Designing an antibody Fv against a Spirosoma cytochrome c domain-containing protein

A methionine sits on a surface loop of the target, a cytochrome c domain-containing protein from Spirosoma. That loop, a nearby helix and a few strand residues make up the site facing our antibody Fv.

Target sequence: MKPLFIGLILVNLVTMSCRKNDDIGVGPYTTTIACGALNPAQNLPWLRSLIDQFNADIVRAATYKGETYIDLYAYHWSCMGCHIYRCDGSSVDMSQLPTADREEITSRLWSQEPYVLYKRSL

Starting Fv: VH: QVQLQQSGPELVRPGVSVKISCKGSGYTFTDYAIHWVKQSHAESLEWIGVIYSKNGEVNYNQKFKDKATMTVDISSSTAYLELARLTSEDSAIYYCARVDVENLQMAYWGQGTLVTVSS VL: DIVMTQTPKFLLVSAGDKVTITCKASQSVVFLLTWYQQKPGQSPKLLIYYASTRHTGVPDRFTGSGYGTDFTFTISTVQAEDLAVYFCQQPLSEPNTFGGGTKVEIK

Folding the sequences together gives this model.
Amino acid sequence: MKPLFIGLILVNLVTMSCRKNDDIGVGPYTTTIACGALNPAQNLPWLRSLIDQFNADIVRAATYKGETYIDLYAYHWSCMGCHIYRCDGSSVDMSQLPTADREEITSRLWSQEPYVLYKRSL
Amino acid sequence: QVQLQQSGPELVRPGVSVKISCKGSGYTFTDYAIHWVKQSHAESLEWIGVIYSKNGEVNYNQKFKDKATMTVDISSSTAYLELARLTSEDSAIYYCARVDVENLQMAYWGQGTLVTVSS
Amino acid sequence: DIVMTQTPKFLLVSAGDKVTITCKASQSVVFLLTWYQQKPGQSPKLLIYYASTRHTGVPDRFTGSGYGTDFTFTISTVQAEDLAVYFCQQPLSEPNTFGGGTKVEIK
């Protein structure tokens, strides 16, 4: 490994995913930015871990009142509003939010033109 | 081409159990979940739960958690719904369903399995 | 649970009539509202998702609208083949819940 490796982003060493079949770091979403990270589905450790843990198929982001919300969805789930997180990886209990906040966050995450951070290639 | 083929009708007595099947074809079975839906004669649909075909992970509607058991057999691409301690209230058509990836809604349905509980 | 109240329960109409069906949610589902059609002896068929988007192959006489708690499904010019029960459903939270259905018959 050459010094250039450090110049890329240290966690990319994780490159080191020895799994050839994992396409999180490949495809049209590698230029997305959320939560201060380029390609956050690969480069946010908590998010990459949740994608793997859940076998998630789609990851979306939305900003509302200065906060970024990350939604994970999997084709094997039945709840479109149950897996929402903040940038620190903490889960959001949507039932505890004021109705207006819950509605707007949901609307932005599931909009007709969502900000997609990851989508599993099938 | 996606198909969900369910087992045939069941006529059973109260107090026994029944296990109905849903065989998926035309897609990679382990990439999706199977949903189960009950339709009673009152023209009502009730979501029973969902099972992830890859690992058997389940999520039940609490109304059915003591009535229904969902399982999968990956080798035969088949999901199962077992209904315990049947009563006349369990007489219904039971459907399996799978989502469409484009809209994440249940677009593919089995033909339904009629369960009739008679005394 | 989010309760879905669907009205009317029954409609008897003539071919060419406009059909309007209402679905009311006990709490907001934003625009996450799905409509199904179930013809006699058949499984449910997905017609409309996200309140107003027609599923592929669904004729444009079927439309949906609404946001929050109040949703409307319309058949602009009903045809004999539209004889069915129509259901609304919310996919936002678990358990997913359905409306009680609206039976549409053609005289």
């Amino acid at each position: 490994m050459k010094p250039l490796f450090i110049g890329l982003i240290l966690v990319n060493l994780v490159t080191m995913s020895c799994r050839k079949n994992d396409d999180i770091g490949v495809g049209p979403y590698t230029t997305t930015i959320a939560c201060g990270a380029l390609n956050p589905a690969q480069n946010l450790p908590w998010l990459r871990s949740l994608i793997d843990q859940f076998n998630a198929d789609i990851v979306r982001a939305a900003t509302y009142k200065g906060e970024t919300y990350i939604d994970l969805y999997a084709y094997h789930w039945s709840c479109m509003g149950c897996h929402i997180y903040r940038c620190d990886g903490s889960s959001v209990d949507m039932s505890q939010l004021p109705t207006a906040d819950r509605e707007e966050i949901t609307s932005r995450l599931w909009s007709q033109e969502p900000y997609v951070l990851y989508k599993r290639s099938l | 081409q996606v198909q969900l083929q369910q087992s045939g009708p069941e006529l059973v007595r109260p107090g026994v159990s029944v296990k109905i099947s849903c065989k998926g074809s035309g897609y990679t079975f382990t990439d999706y979940a199977i949903h189960w839906v009950k339709q009673s004669h009152a023209e009502s649909l009730e979501w029973i739960g969902v099972i992830y075909s890859k690992n058997g992970e389940v999520n039940y509607n609490q109304k059915f958690k003591d009535k229904a058991t969902m399982t999968v057999d990956i080798s035969s691409s088949t999901a199962y719904l077992e209904l315990a301690r049947l009563t006349s209230e369990d007489s219904a058509i039971y459907y399996c369903a799978r989502v469409d990836v484009e809209n994440l809604q249940m677009a593919y349905w089995g033909q339904g399995t009629l369960v009739t509980v008679s005394s | 649970d989010i309760v879905m109240t669907q009205t009317p329960k029954f409609l008897l109409v003539s071919a060419g009539d406009k059909v309007t069906i209402t679905c009311k949610a006990s709490q907001s589902v934003v625009f996450l509202l799905t409509w199904y059609q179930q013809k006699p002896g058949q499984s449910p068929k997905l017609l409309i998702y996200y309140a107003s988007t027609r599923h592929t192959g669904v004729p444009d006489r079927f439309t949906g609208s609404g946001y929050g708690t109040d949703f409307t499904f319309t058949i602009s010019t009903v045809q004999a083949e539209d004889l069915a029960v129509y259901f609304c459903q919310q996919p936002l939270s678990e358990p997913n819940t359905f409306g009680g259905g609206t039976k549409v018959e053609i005289k």

All structures and binding effects here are computational estimates, and only experiments could confirm them. Antibody residues are marked HC (heavy chain) or LC (light chain), and unmarked residues belong to the target. Numbering runs sequentially along each chain. Each round makes substitutions in the parent, the best design so far.

1. LC L32, in CDR-L1, rests against the loop methionine, M80. Does the LC L32->F variant hold on to the target more tightly? Seemingly yes, by the prediction, and it becomes the parent. The phenylalanine keeps M80 and also reaches T106 and W110 on the helix, while LC Y67 gains a hydrogen bond to S107. The larger ring probably fills space between loop and helix that leucine leaves open.

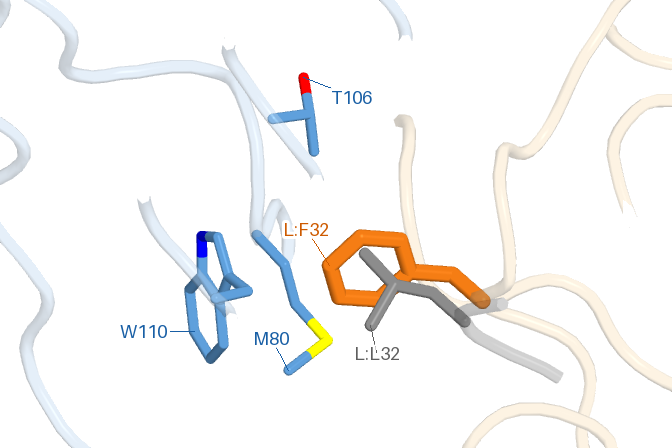
LC L32->F with target M80, T106 and W110, showing the old side chain in gray, the new one in orange and target residues in blue. These views use one predicted model apiece and draw its polar contacts as dashes; the description keeps to bonds found in a majority of the models.

2. HC Y32 lies against Y75, and LC S28 hydrogen-bonds to E103. Does HC Y32->F/LC S28->R cost us anything in binding? No, it gains a great deal of predicted binding, and both substitutions are carried forward. HC F32 still meets Y75 without the hydroxyl, and LC R28 forms a salt bridge with E103. Pairing opposite charges is a plausible source of the gain, though we cannot divide the credit between the substitutions.

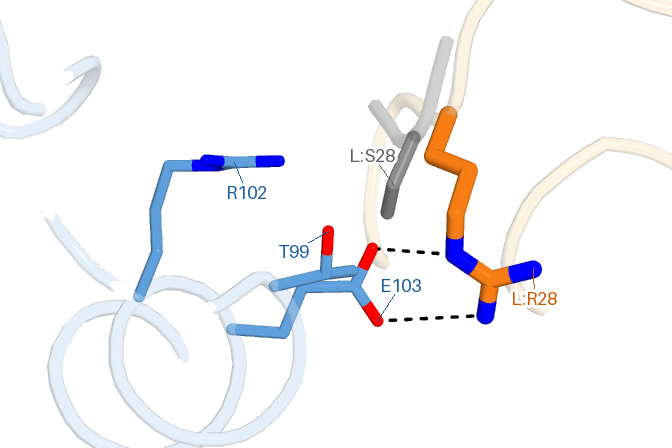
LC S28->R with target T99, R102 and E103.

3. LC L92, in CDR-L3, touches M80 and shares a backbone hydrogen bond with it. Might the LC L92->Y variant be expected to bind more poorly? No; it should bind better, and it is the new parent. Tyrosine preserves both interactions, and LC Y67 now leans on E103. An aromatic ring may cover the methionine better, but the contacts change too little to establish why.

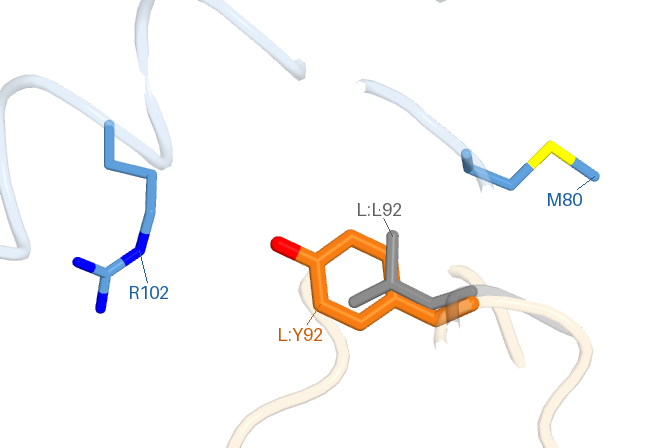
LC L92->Y with target M80 and R102.

4. In CDR-H2, HC K54 hydrogen-bonds to N55, while HC N59 has no lasting contact with the target. Does the HC K54->T/HC N59->I variant grip more tightly? Seemingly not; its modelled grip loosens greatly, so the parent stays. HC T54 makes no lasting contact, and HC I59 only grazes H76 and W77. Threonine is probably too short to reach N55, although the isoleucine may share the blame.

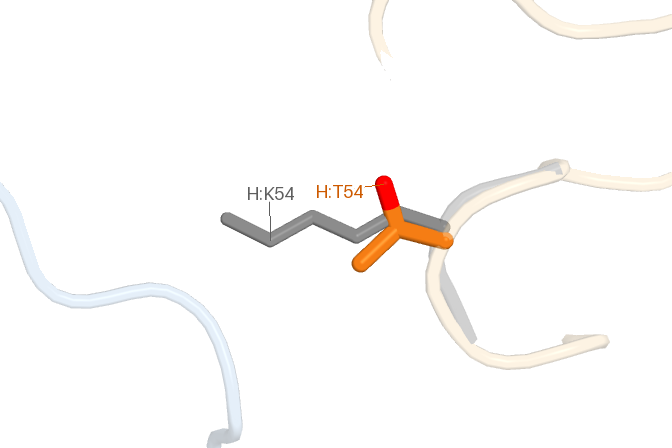
HC K54->T, with the old binder laid onto the new pose and no target residue near enough to draw.

5. HC K54->Y alone replaces the same lysine, the partner of N55. Does it cost us any binding? Yes, much of the predicted binding is lost, and we keep the lysine. The tyrosine settles against C18 and R19, and the N55 hydrogen bond disappears, as does one between LC Y67 and E103. Together with the previous round, this suggests that a long, flexible hydrogen-bond donor suits the position better than a short side chain or a rigid ring.

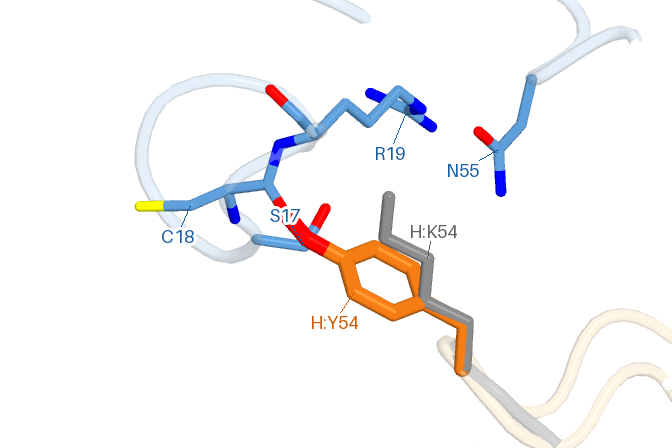
HC K54->Y with target S17, C18, R19 and N55, the old binder laid onto the new pose.

6. Nearby, HC Y52 lies across N55 and H76. Might HC Y52->T be expected to weaken binding? Yes, far poorer binding is expected, and the substitution is dropped. Threonine keeps H76 but no longer reaches N55, and HC K54 loses its hydrogen bond there too. The tyrosine ring probably both covers this patch and helps position the lysine.

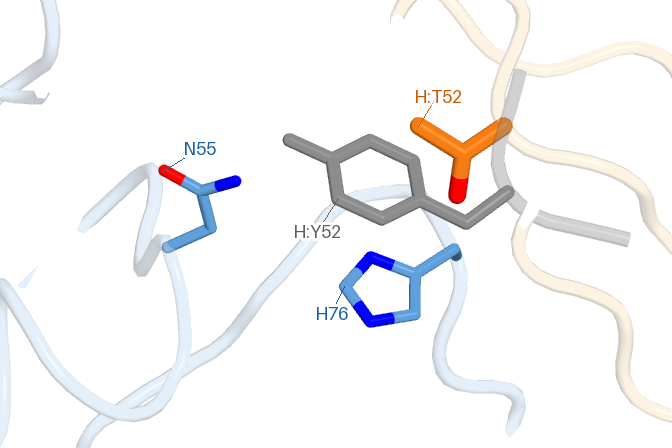
HC Y52->T with target N55 and H76.

7. The parent still has HC Y52 on N55 and H76, and LC Y92 on M80. Does the HC Y52->R/LC Y92->F variant hold on more tightly? Seemingly not; its predicted grip loosens, and neither substitution stays. LC F92 keeps the M80 contacts. HC R52 hydrogen-bonds to H76 and the N55 backbone and forms a salt bridge with D57, but it also sits near the positive R120. HC D31 loses its salt bridge to R120, and HC K54 again loses N55. The new polar contacts may not repay that disruption, though the lost LC hydroxyl could also matter.

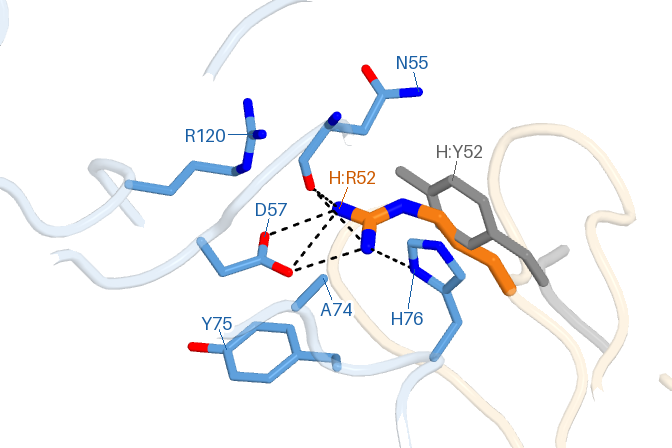
HC Y52->R with target N55, D57, H76 and R120.

8. HC A33 touches H76, whereas HC M106 in CDR-H3 has no lasting target contact. Does HC A33->G/HC M106->L cost us anything? No, it gains binding in the model, and both substitutions enter the parent. HC G33 only brushes Y75 and H76, and HC L106 stays off the target. Elsewhere, HC H35 meets S78, HC V99 meets Y75 and LC Y50 meets M80. The effect looks indirect, perhaps a closer settling of the binding loops, and neither substitution is tested alone.

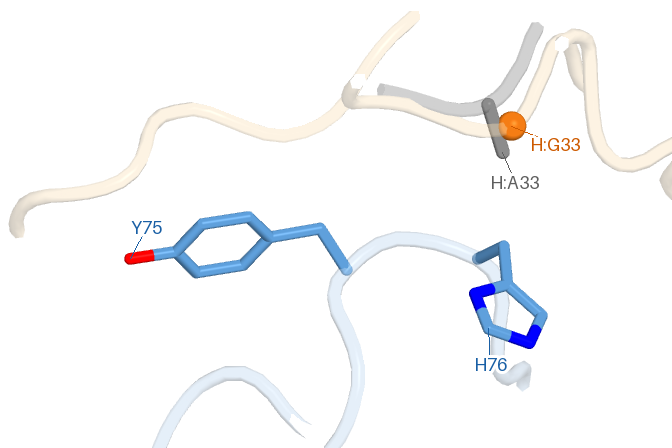
HC A33->G with target Y75 and H76.

9. HC V99 sits against Y75, and LC F31 against S107 and W110. Might the HC V99->E/LC F31->I variant bind more poorly? Yes, much poorer binding is expected, so the parent is unchanged. HC E99 trades Y75 for a hydrogen bond to Y73, while LC I31 loses S107 and hardly reaches W110. Placing a charge among aromatic rings could be costly, and so could removing the ring that covers the helix.

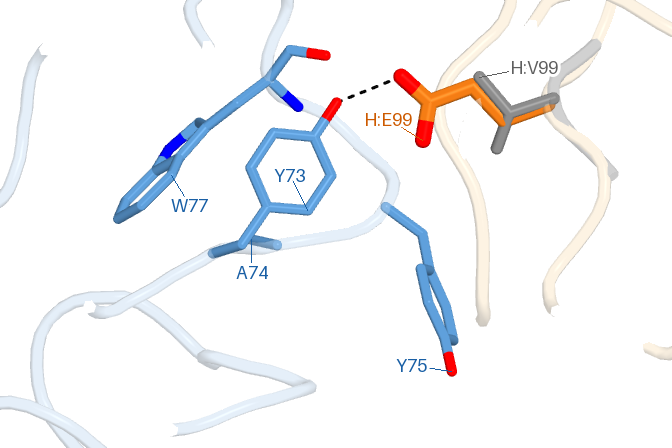
HC V99->E with target Y73, A74, Y75 and W77.

10. LC P91, in CDR-L3, nestles against M80. Does the LC P91->Y variant hold the target more tightly? Seemingly not; its computed grip is far looser, and proline stays. Tyrosine still touches M80, but LC Y50 loses that residue, HC H35 loses S78 and LC Y67 no longer leans on E103. The compact, rigid proline probably shapes the loop so that its neighbours fit.

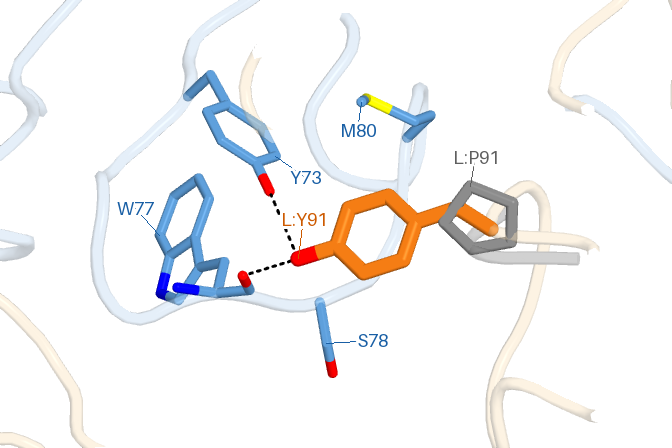
LC P91->Y with target Y73, W77, S78 and M80.

11. LC S93 makes only a glancing contact with S78. Does LC S93->N cost us anything? No cost; predicted binding holds about level, and with no gain we retain the parent. Asparagine is just as marginal to the interface, and HC H35 loses its contact with S78. This side chain seems too peripheral for a modest polar swap to matter.

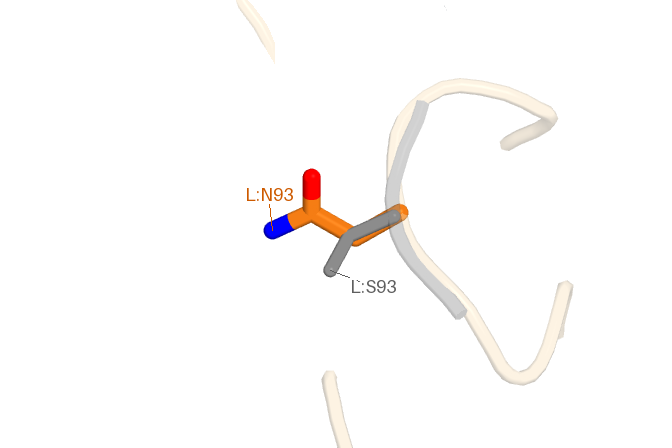
LC S93->N, with no target residue near enough to draw.

12. HC F32 rests on Y75, and LC P91 on M80. Might the HC F32->Q/LC P91->D variant be expected to bind more poorly? Yes, far more poorly, and it is set aside. Both new residues touch the same partners, yet LC Y50 and LC Y92 no longer lie against M80, and HC H35 loses S78. Aspartate is smaller than tyrosine but disturbs some of the same neighbours, which suggests that proline's shape matters. Putting a charge beside methionine, or losing the HC ring, may add to the damage.

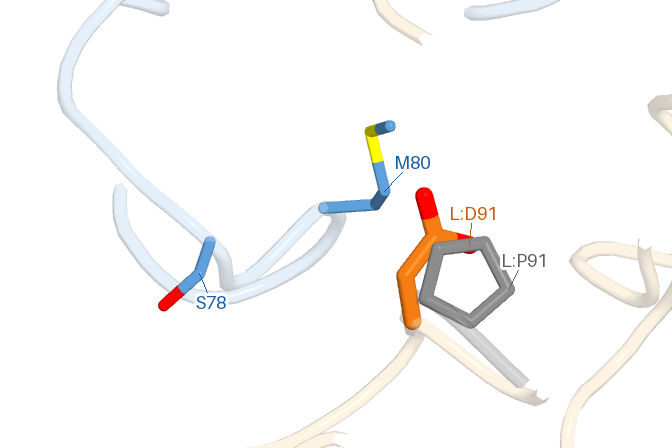
LC P91->D with target S78 and M80.

13. HC L104, in CDR-H3, fits among I58, Y73, Y75 and W110, while LC F31 covers S107 and W110. Does the HC L104->F/LC F31->N variant hold on more tightly? Seemingly not; its modelled grip loosens, and the parent stands. HC F104 keeps the leucine's partners and adds M80, but LC N31 makes no lasting contact. As in round 9, losing the ring against W110 is a likely cause, and the effect of HC F104 alone remains unknown.

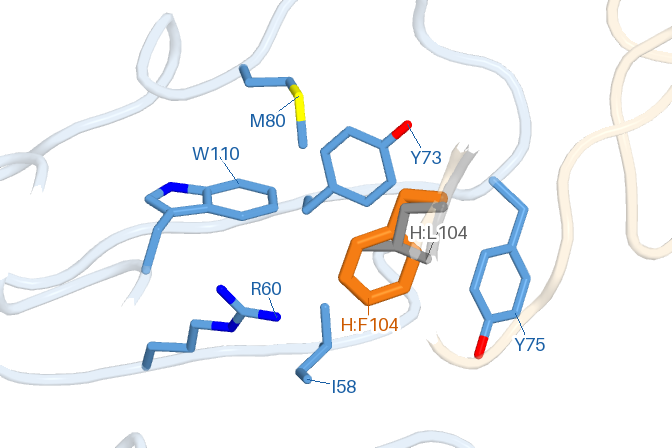
HC L104->F with target I58, R60, Y73, Y75, M80 and W110.

14. HC D31 forms a salt bridge with R120 and touches L122, and LC F32 spans M80, T106 and W110. Does HC D31->Q/LC F32->L cost us binding? Yes, predicted binding is lost, and neither substitution is kept. Neutral HC Q31 gives up the salt bridge and merely skims the surface, while LC L32 reaches only M80. Undoing round 1 probably explains some of the loss, and removing the charge may contribute.

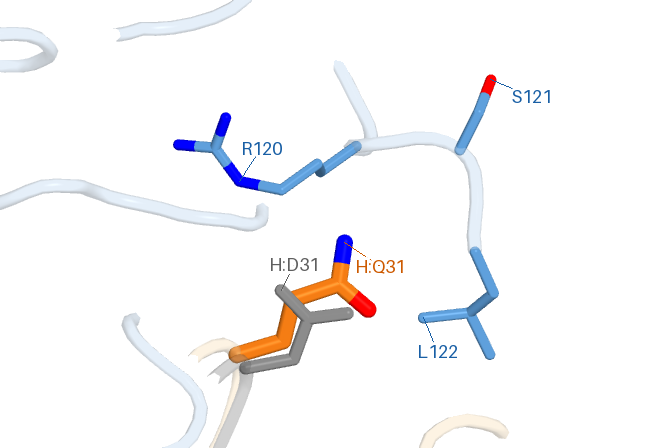
HC D31->Q with target R120, S121 and L122.

15. HC E57 lightly brushes H76, and LC P91 sits against M80. Might the HC E57->L/LC P91->Y variant bind more poorly? Yes, far poorer binding is expected, and the parent remains. HC L57 still only brushes H76. LC Y91 touches M80, but LC Y50 and LC Y92 lose it, backbone hydrogen bond included. The tyrosine alone brings a large predicted loss in round 10, so it could account for this one too.

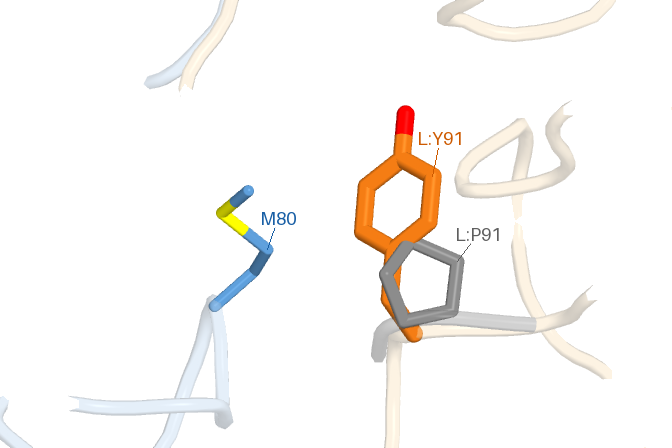
LC P91->Y with target M80.

The best design is the one from round 8, carrying HC Y32->F/HC A33->G/HC M106->L and LC S28->R/LC L32->F/LC L92->Y. It is predicted to bind far better than the starting Fv, with a confidently modelled interface.

Final Fv: VH: QVQLQQSGPELVRPGVSVKISCKGSGYTFTDFGIHWVKQSHAESLEWIGVIYSKNGEVNYNQKFKDKATMTVDISSSTAYLELARLTSEDSAIYYCARVDVENLQLAYWGQGTLVTVSS VL: DIVMTQTPKFLLVSAGDKVTITCKASQRVVFFLTWYQQKPGQSPKLLIYYASTRHTGVPDRFTGSGYGTDFTFTISTVQAEDLAVYFCQQPYSEPNTFGGGTKVEIK

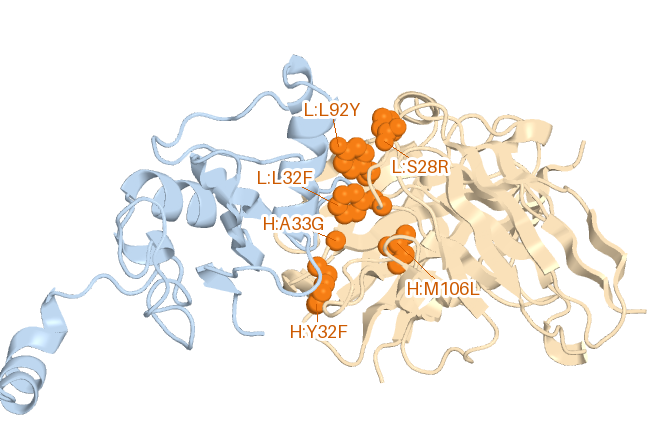
The final complex, with the target in pale blue, the binder in pale orange and side chains that differ from the start as orange spheres.

What does this target want from a binder? The predictions favor nonpolar cover over M80 and W110, with aromatic rings at LC 31, LC 32 and LC 92, and proline at LC 91. They favor keeping the CDR-L3 hydrogen bonds to S78 and the M80 backbone. The best design meets Y75 with hydrophobic side chains at HC 32, HC 99, HC 101 and HC 104, and leaves room beside H76 with glycine at HC 33.

Around this core, the predictions favor tyrosine at HC 52 and lysine at HC 54 for N55. They also favor opposite charges, with LC R28 facing E103 and HC D31 facing R120, although neither is tested alone. They weigh against replacing LC P91, breaking the lysine's bond to N55, shrinking the rings over W110, or bringing charge into the nonpolar patches, even when a substitution makes new contacts of its own.